# An antibody Fv against an ABM domain-containing protein

An aspartate on a loop, just after a proline, marks this site on an ABM domain-containing protein from Rhodobacterales. Around it lie methionine, isoleucine and alanine side chains.

Target sequence: MSKHVAEIVTFKLADGVSPADFTALMQRTEGFVRAQDGFVTRQLSQSEDGSWTDYVVWKDMATAQKVAQEFMQQDFTPEVMAAIAPDSASMRHEEVLWQMAP

Starting Fv: VH: EVQLQQSGAELVKPGASVKISCKASGYTFTNYVMNWVKQSRGKSLEWIGYINPVEDITNYNQRFKGKATLTVDKSSSTAYIQLNSLTSEDSAVYYCARSDFIHVILFQYWGQGTSVTVSS VL: DIVMTQTTSSLSASLGDRVTISCRASQDIRNVLNWYQQKPDGTVKLLLYYASRLQSGVPSRFSGSGSGTDYSLTISNLEPEDIATYYCQQGLSPPTTFGGGTKLEIK

Structure prediction before any mutation:
Amino acid sequence: MSKHVAEIVTFKLADGVSPADFTALMQRTEGFVRAQDGFVTRQLSQSEDGSWTDYVVWKDMATAQKVAQEFMQQDFTPEVMAAIAPDSASMRHEEVLWQMAP
Amino acid sequence: EVQLQQSGAELVKPGASVKISCKASGYTFTNYVMNWVKQSRGKSLEWIGYINPVEDITNYNQRFKGKATLTVDKSSSTAYIQLNSLTSEDSAVYYCARSDFIHVILFQYWGQGTSVTVSS
Amino acid sequence: DIVMTQTTSSLSASLGDRVTISCRASQDIRNVLNWYQQKPDGTVKLLLYYASRLQSGVPSRFSGSGSGTDYSLTISNLEPEDIATYYCQQGLSPPTTFGGGTKLEIK
Repeated sequence: MSKHVAEIVTFKLADGVSPADFTALMQRTEGFVRAQDGFVTRQLSQSEDGSWTDYVVWKDMATAQKVAQEFMQQDFTPEVMAAIAPDSASMRHEEVLWQMAP
Repeated sequence: EVQLQQSGAELVKPGASVKISCKASGYTFTNYVMNWVKQSRGKSLEWIGYINPVEDITNYNQRFKGKATLTVDKSSSTAYIQLNSLTSEDSAVYYCARSDFIHVILFQYWGQGTSVTVSS
Repeated sequence: DIVMTQTTSSLSASLGDRVTISCRASQDIRNVLNWYQQKPDGTVKLLLYYASRLQSGVPSRFSGSGSGTDYSLTISNLEPEDIATYYCQQGLSPPTTFGGGTKLEIK
């Protein structure tokens, strides 16, 4: 079995976008992400310095790549892109070696 | 400071191939996407494709499939475009342009351009 | 492919003028419209994204407007460094495509 992959995206919001409005916007993506046959877990967080993290775990790298391509075609995608400051976003993929839940 | 330094001008014969480099500095190379753009003299810009250096994922404009091949060398933070079977239609300035992976076709930083002239 | 049209290929204006450059898409692009400036020496930079949002470091005399298929770039108080060719780009539908460019010259 392929190991789970964490997809870790960090970014800043575009000027004039409030945390509450951005959170509501990203919640519009829930149905799309939940429907993916490889979705494991997701959390969206903000640090004290105003940086945001969208942390998603997928069952494998192929799933992460497929979802990234399909995400580009969704109704919410232009608004998500507009809400994120250009040149602020970075992404990495990491192998999940251990995971714990209550 | 983000910099994209491209290799120098090329004068090539029809039917040949050319490989243009784009050396990146001032950022973590594998955290961003590299695009390539063609500009024929006095003409608009045409998007060729992009490469994600982490996953080696390429996405090409259909118009350039078979013409262009995008690669990277992570150890030297360098992106490449290879152009094959050159004709006079390939004479242009070629730019590398960096985007983030959220805004994969929003070109925040550009190289200086590399002129390719295909002489008949 | 979505065709981007800049009907004005060249225009001349005086320093201090207000200049508007138009861009039309062959179909609704939902404000996924970017503007680039190419200086005479070939250097290119991003000016605006998502139709009207100003890129960091770009002077506020640049602004963008429009929706649907019709968009424009406005330069208020034209300065000598604004001599350039301006390109619009749609990012909604692959492949991303550019307008033909509008060359701005100062009298």

Binder residues are labelled HC (heavy chain) or LC (light chain), and unlabelled residues belong to the target. Numbering is sequential along each chain. Each candidate is made from the parent, the best design so far, and compared with it. All structures and mutation effects are computed predictions, not measurements.

## 1. HC Phe101Ile/Gln108Arg

In CDR-H3, HC Phe101 rests against Val9, Ala89, Ser90 and Met91, while HC Gln108 touches Pro86 and Asp87. Should the binder carry both mutations, its predicted affinity rises, and this candidate becomes the parent.

The isoleucine keeps all but the Val9 contact. The arginine retains both neighbours and adds a salt bridge to Asp87, although HC Asp100 now sits near that same negative charge. The ion pair plausibly helps, but the two mutations are not separated here.

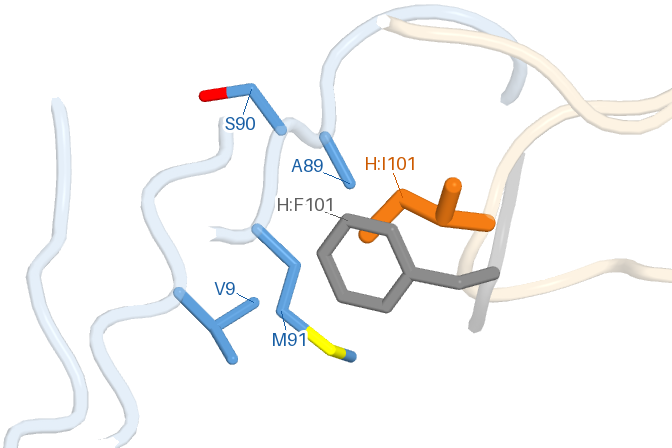
HC Phe101Ile beside Val9, Ala89, Ser90 and Met91, with the old side chain gray, the new one orange and target residues blue. Dashes in these pictures mark polar contacts in a single prediction; the text follows the consensus of the predictions, so the two can differ.

## 2. HC Leu106Thr/Arg108Lys

HC Leu106 lies against Pro86, and HC Arg108 touches that proline while pairing with Asp87. This variant is dropped, as it is predicted to bind worse.

Threonine still meets Pro86, but lysine only touches Asp87, without a salt bridge. Positive charge alone may not replace arginine's reach, and the smaller, more polar threonine may also cost something.

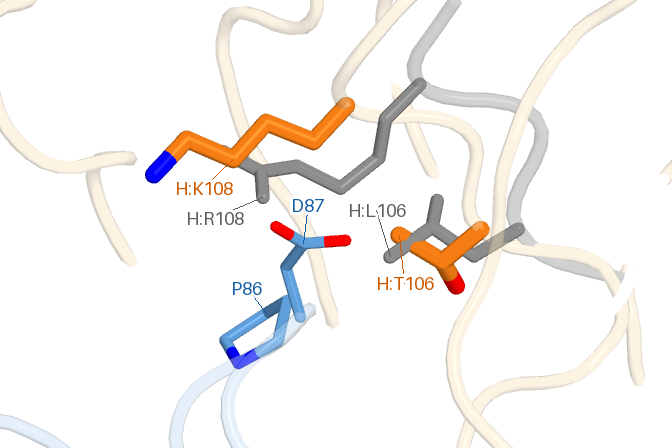
HC Leu106Thr/Arg108Lys with Pro86 and Asp87.

## 3. HC Ile102Trp/LC Tyr49Val

HC Ile102 nestles among Met81, Ile84 and Ala89, and the framework residue LC Tyr49 touches Pro86. This variant is modelled as a far weaker binder than the parent.

Tryptophan keeps those neighbours and reaches Val9, and valine still meets Pro86, but HC Arg108 loses its salt bridge. The bulky indole may displace CDR-H3, though the LC mutation could share the blame.

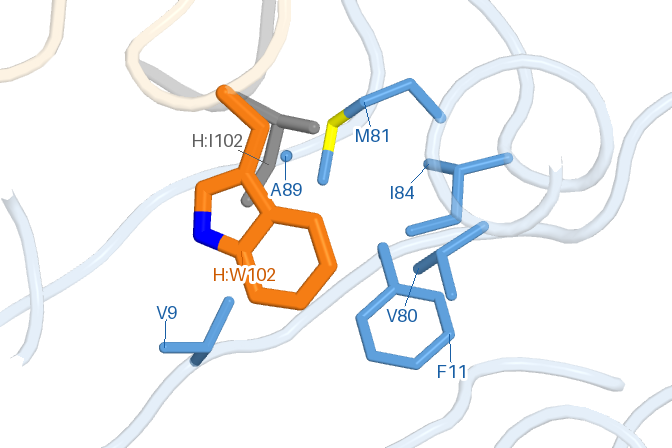
HC Ile102Trp among Val9, Phe11, Val80, Met81, Ile84 and Ala89.

## 4. HC Tyr32Gly/Ile101Met

HC Tyr32, in CDR-H1, leans on Asp87 and hydrogen-bonds to its backbone, while HC Ile101 covers Ala89 through Met91. The sequence containing both mutations is predicted to bind more loosely.

Glycine makes no lasting contact, and methionine only grazes Ala89 and Met91. Lost packing at either position could explain the decline.

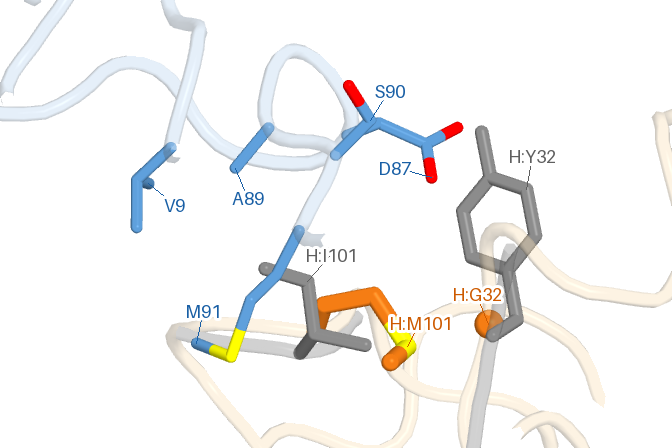
HC Tyr32Gly/Ile101Met with Val9, Asp87, Ala89, Ser90 and Met91.

## 5. HC Ile102Gly

This mutation removes the side chain lying among Met81, Ile84 and Ala89. Relative to the parent, it makes the computed interaction far weaker.

The Fv can no longer be placed reliably on the target. With nothing else changed, the isoleucine appears to be a hydrophobic anchor.

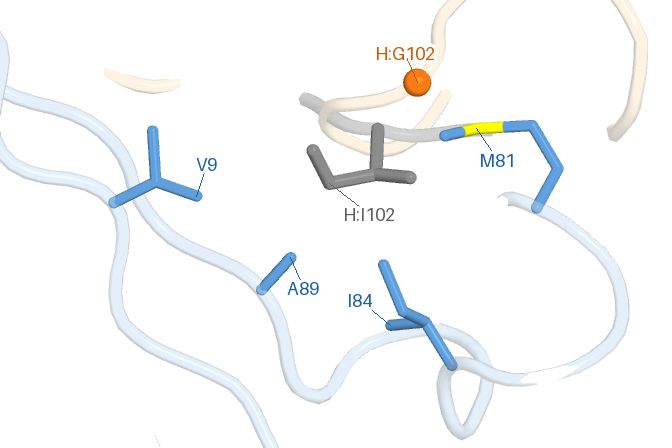
HC Ile102Gly with Val9, Met81, Ile84 and Ala89.

## 6. HC Ile101Val/His103Ile

HC Ile101 lies along Ala89 through Met91, and HC His103 touches Met81 and Ile84, hydrogen-bonding to the backbone of each. Should the binder carry these mutations, its expected affinity falls.

Valine keeps the same partners. The new isoleucine touches Met81 and Pro86, but its side chain cannot hydrogen-bond, and HC Ile102 shifts from Met81 to Val9. Loss of the histidine's bonds is the likelier cause, though it is not tested alone.

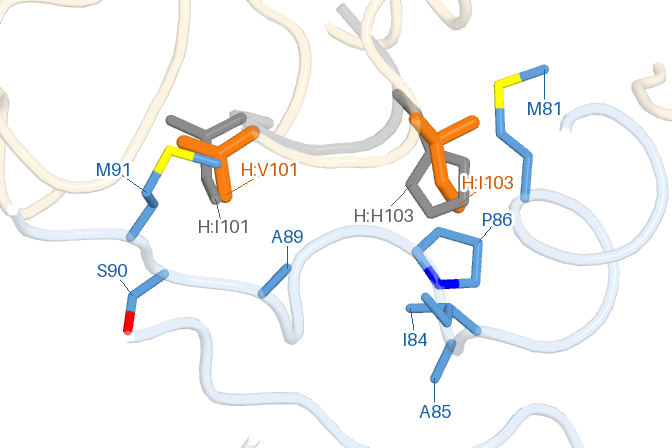
HC Ile101Val/His103Ile with Met81, Ile84, Pro86 and Ala89 through Met91.

## 7. HC Asp100Arg/LC Tyr50Trp

HC Asp100 hydrogen-bonds to the backbone of Asp87 despite their like charges, and LC Tyr50, in CDR-L2, touches Ala82. This variant is discarded, with far worse predicted binding.

No dependable arrangement of the complex emerges, so contacts cannot explain the result. Either larger side chain might crowd the interface.

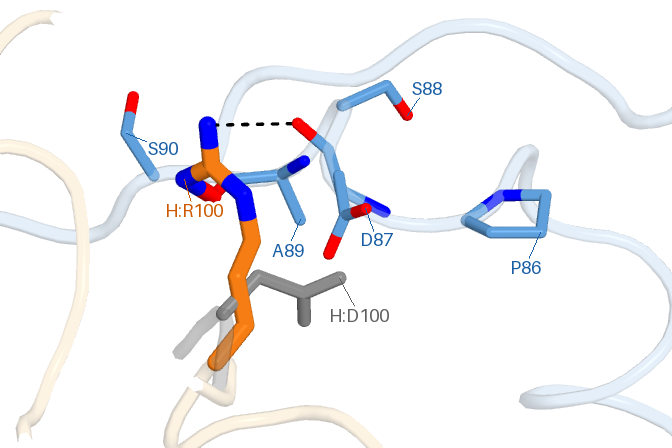
HC Asp100Arg beside Pro86 through Ser90.

## 8. HC Thr30Ala

HC Thr30, in CDR-H1, has no persistent contact with the target. The variant is no different from the parent in predicted binding and is not carried forward.

Alanine makes no contact either, suggesting that the position lies outside the interface.

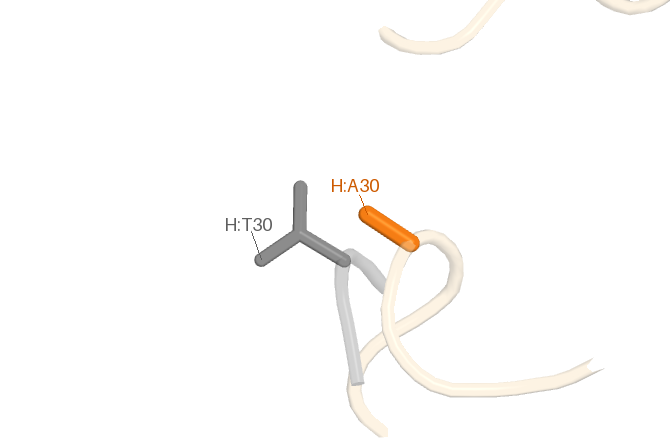
HC Thr30Ala, with no target residue near enough to draw.

## 9. HC Tyr32Phe/LC Tyr49Ile

HC Tyr32 bonds to the Asp87 backbone, and LC Tyr49 rests on Pro86. The sequence containing both mutations is modelled to bind about as tightly, and the parent stays.

Phenylalanine touches Asp87 without the hydrogen bond, while isoleucine merely brushes Pro86. HC Leu106 and HC Arg108 also lose packing against this loop. The hydrogen bond and some of the cover on Pro86 thus seem dispensable.

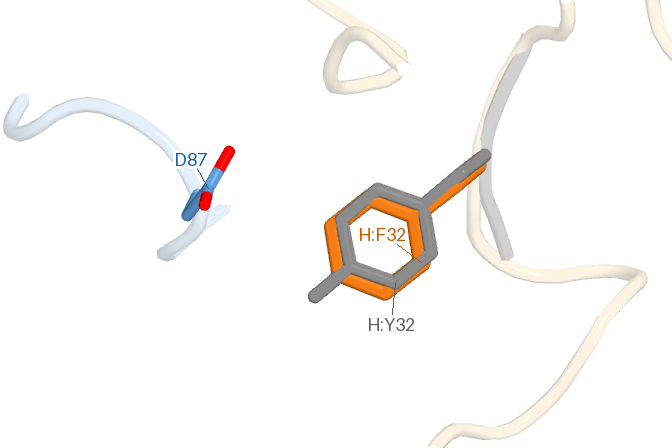
HC Tyr32Phe beside Asp87.

## 10. HC Tyr109Ser

HC Tyr109, at the end of CDR-H3, only skims Asp87. Relative to the parent, serine makes the predicted interaction neither stronger nor weaker, and it is not kept.

The faint contact disappears, so it probably contributes little.

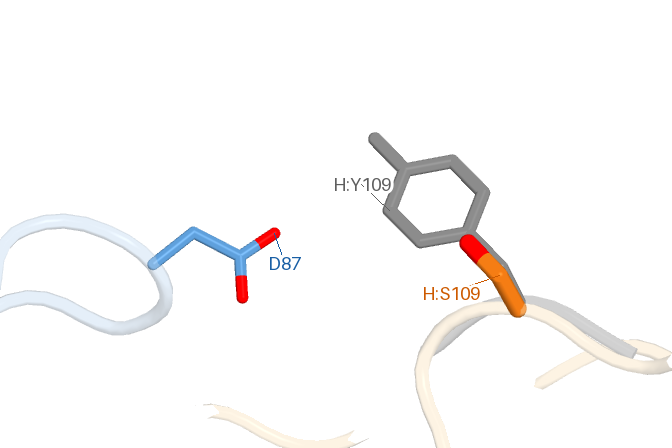
HC Tyr109Ser near Asp87.

## 11. HC Arg98Lys/Ile102Glu

HC Arg98, in CDR-H3, forms a salt bridge with Asp87, and HC Ile102 contacts Met81, Ile84 and Ala89. Should the binder carry both mutations, its computed affinity falls steeply.

Lysine scarcely reaches Asp87, and glutamate loses Met81. Placing a carboxylate among nonpolar groups is probably costly, and the broken ion pair may add to the penalty.

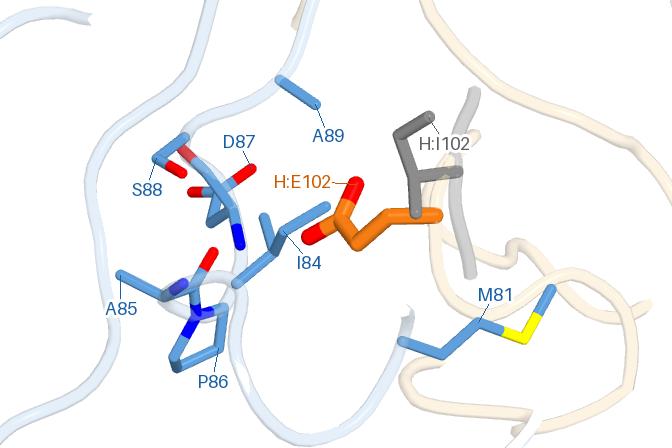
HC Ile102Glu with Met81 and Ile84 through Ala89.

## 12. HC Val104Pro/Ile105Leu

Neither of these CDR-H3 residues holds a steady contact with the target. The variant is a keeper: it is predicted to bind better and becomes the parent.

Proline now meets Met72 on a target helix, while leucine stays out of contact and LC Val32 leaves Pro78. The new nonpolar contact or a stiffer loop could explain the gain, though the leucine may contribute indirectly.

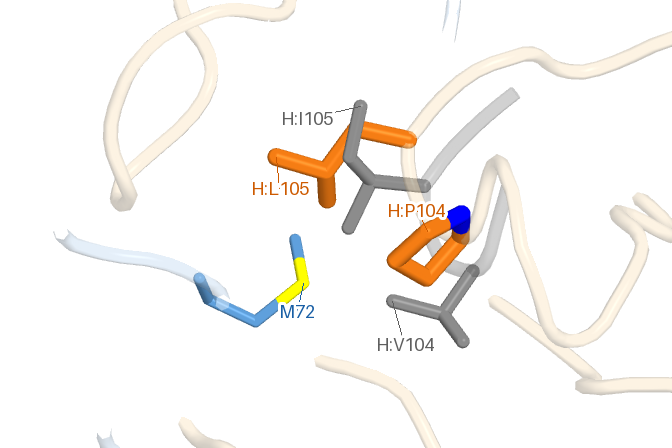
HC Val104Pro/Ile105Leu with Met72.

## 13. HC Arg108Ala

HC Arg108 lies against Pro86 and pairs with Asp87. The alanine variant is predicted to be a weaker binder than the parent.

Alanine still touches Asp87 but loses both Pro86 and the salt bridge. This single mutation supports a role for the arginine in the gain of candidate 1, probably through its ion pair.

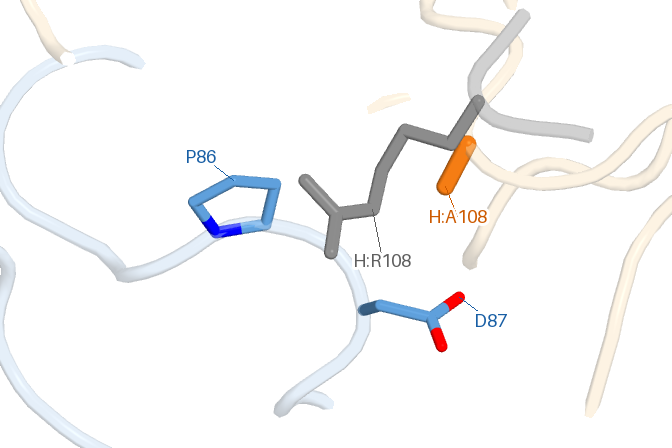
HC Arg108Ala with Pro86 and Asp87.

## 14. HC Thr58Ile

HC Thr58, in CDR-H2, makes no lasting target contact. The sequence containing isoleucine is predicted to bind more tightly and becomes the parent.

Isoleucine also stays clear of the target, but HC Val54 now meets Met91, and HC Glu55 gains a backbone hydrogen bond with Gln65 while nearing the like-charged Glu7. HC Tyr32 loses its hydrogen bond. A shift of CDR-H2 is a plausible reason, since no direct contact explains the gain.

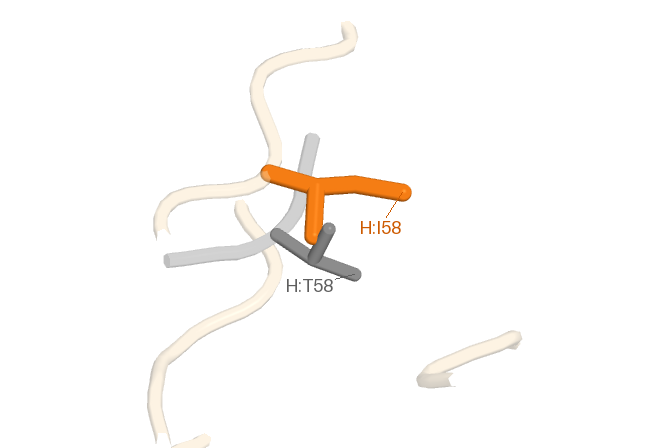
HC Thr58Ile, with no target residue close enough to show.

## 15. HC Arg98Lys/Tyr109Gln

HC Arg98 pairs with Asp87, which HC Tyr109 only brushes. Relative to the parent, these mutations leave the modelled interaction about as strong, and they are not kept.

Lysine preserves the salt bridge this time, and glutamine remains marginal. This tolerance points to HC Ile102Glu as the main liability in candidate 11.

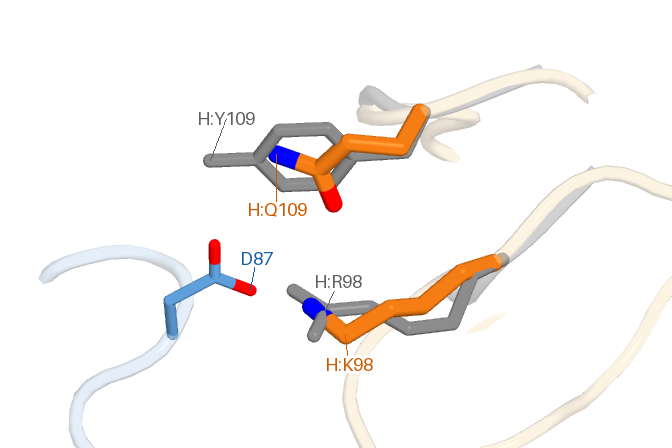
HC Arg98Lys/Tyr109Gln beside Asp87.

## What the target asks of a binder

The best design is candidate 14, carrying HC Thr58Ile/Phe101Ile/Val104Pro/Ile105Leu/Gln108Arg with an unchanged LC. Its interface is confidently modelled, and its predicted binding is far better than that of the starting Fv.

Final Fv: VH: EVQLQQSGAELVKPGASVKISCKASGYTFTNYVMNWVKQSRGKSLEWIGYINPVEDIINYNQRFKGKATLTVDKSSSTAYIQLNSLTSEDSAVYYCARSDIIHPLLFRYWGQGTSVTVSS VL: DIVMTQTTSSLSASLGDRVTISCRASQDIRNVLNWYQQKPDGTVKLLLYYASRLQSGVPSRFSGSGSGTDYSLTISNLEPEDIATYYCQQGLSPPTTFGGGTKLEIK

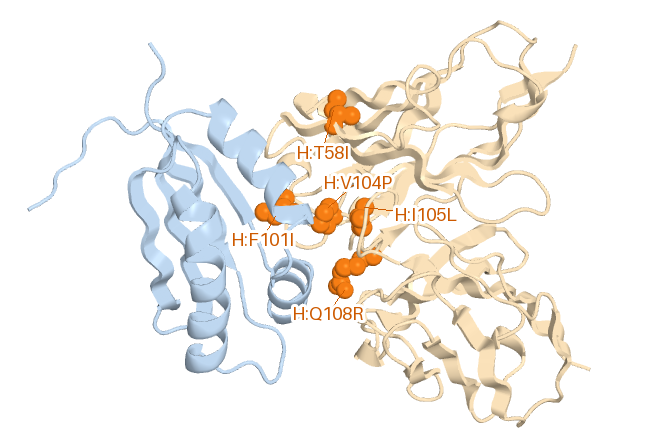
The final complex, with the target pale blue, the binder pale orange and side chains that differ from the start as orange spheres.

The predictions favor an interface led by CDR-H3, with Asp87 paired to arginine at HC 108 and to arginine or lysine at HC 98. They favor a medium-sized hydrophobic side chain, isoleucine, at HC 102 against Met81, Ile84 and Ala89. On the evidence of paired mutations, they also favor isoleucine at HC 101, a hydrogen-bonding histidine at HC 103, and proline at HC 104 against Met72, followed by leucine. Isoleucine at HC 58 seems to help indirectly, while HC 30, HC 109 and the hydroxyl of HC Tyr32 appear to matter little.

The predictions disfavor trimming HC Arg108, combining HC Asp100Arg with LC Tyr50Trp, and removing the side chain at HC 102. Extra bulk or a negative charge at HC 102 is probably best avoided too.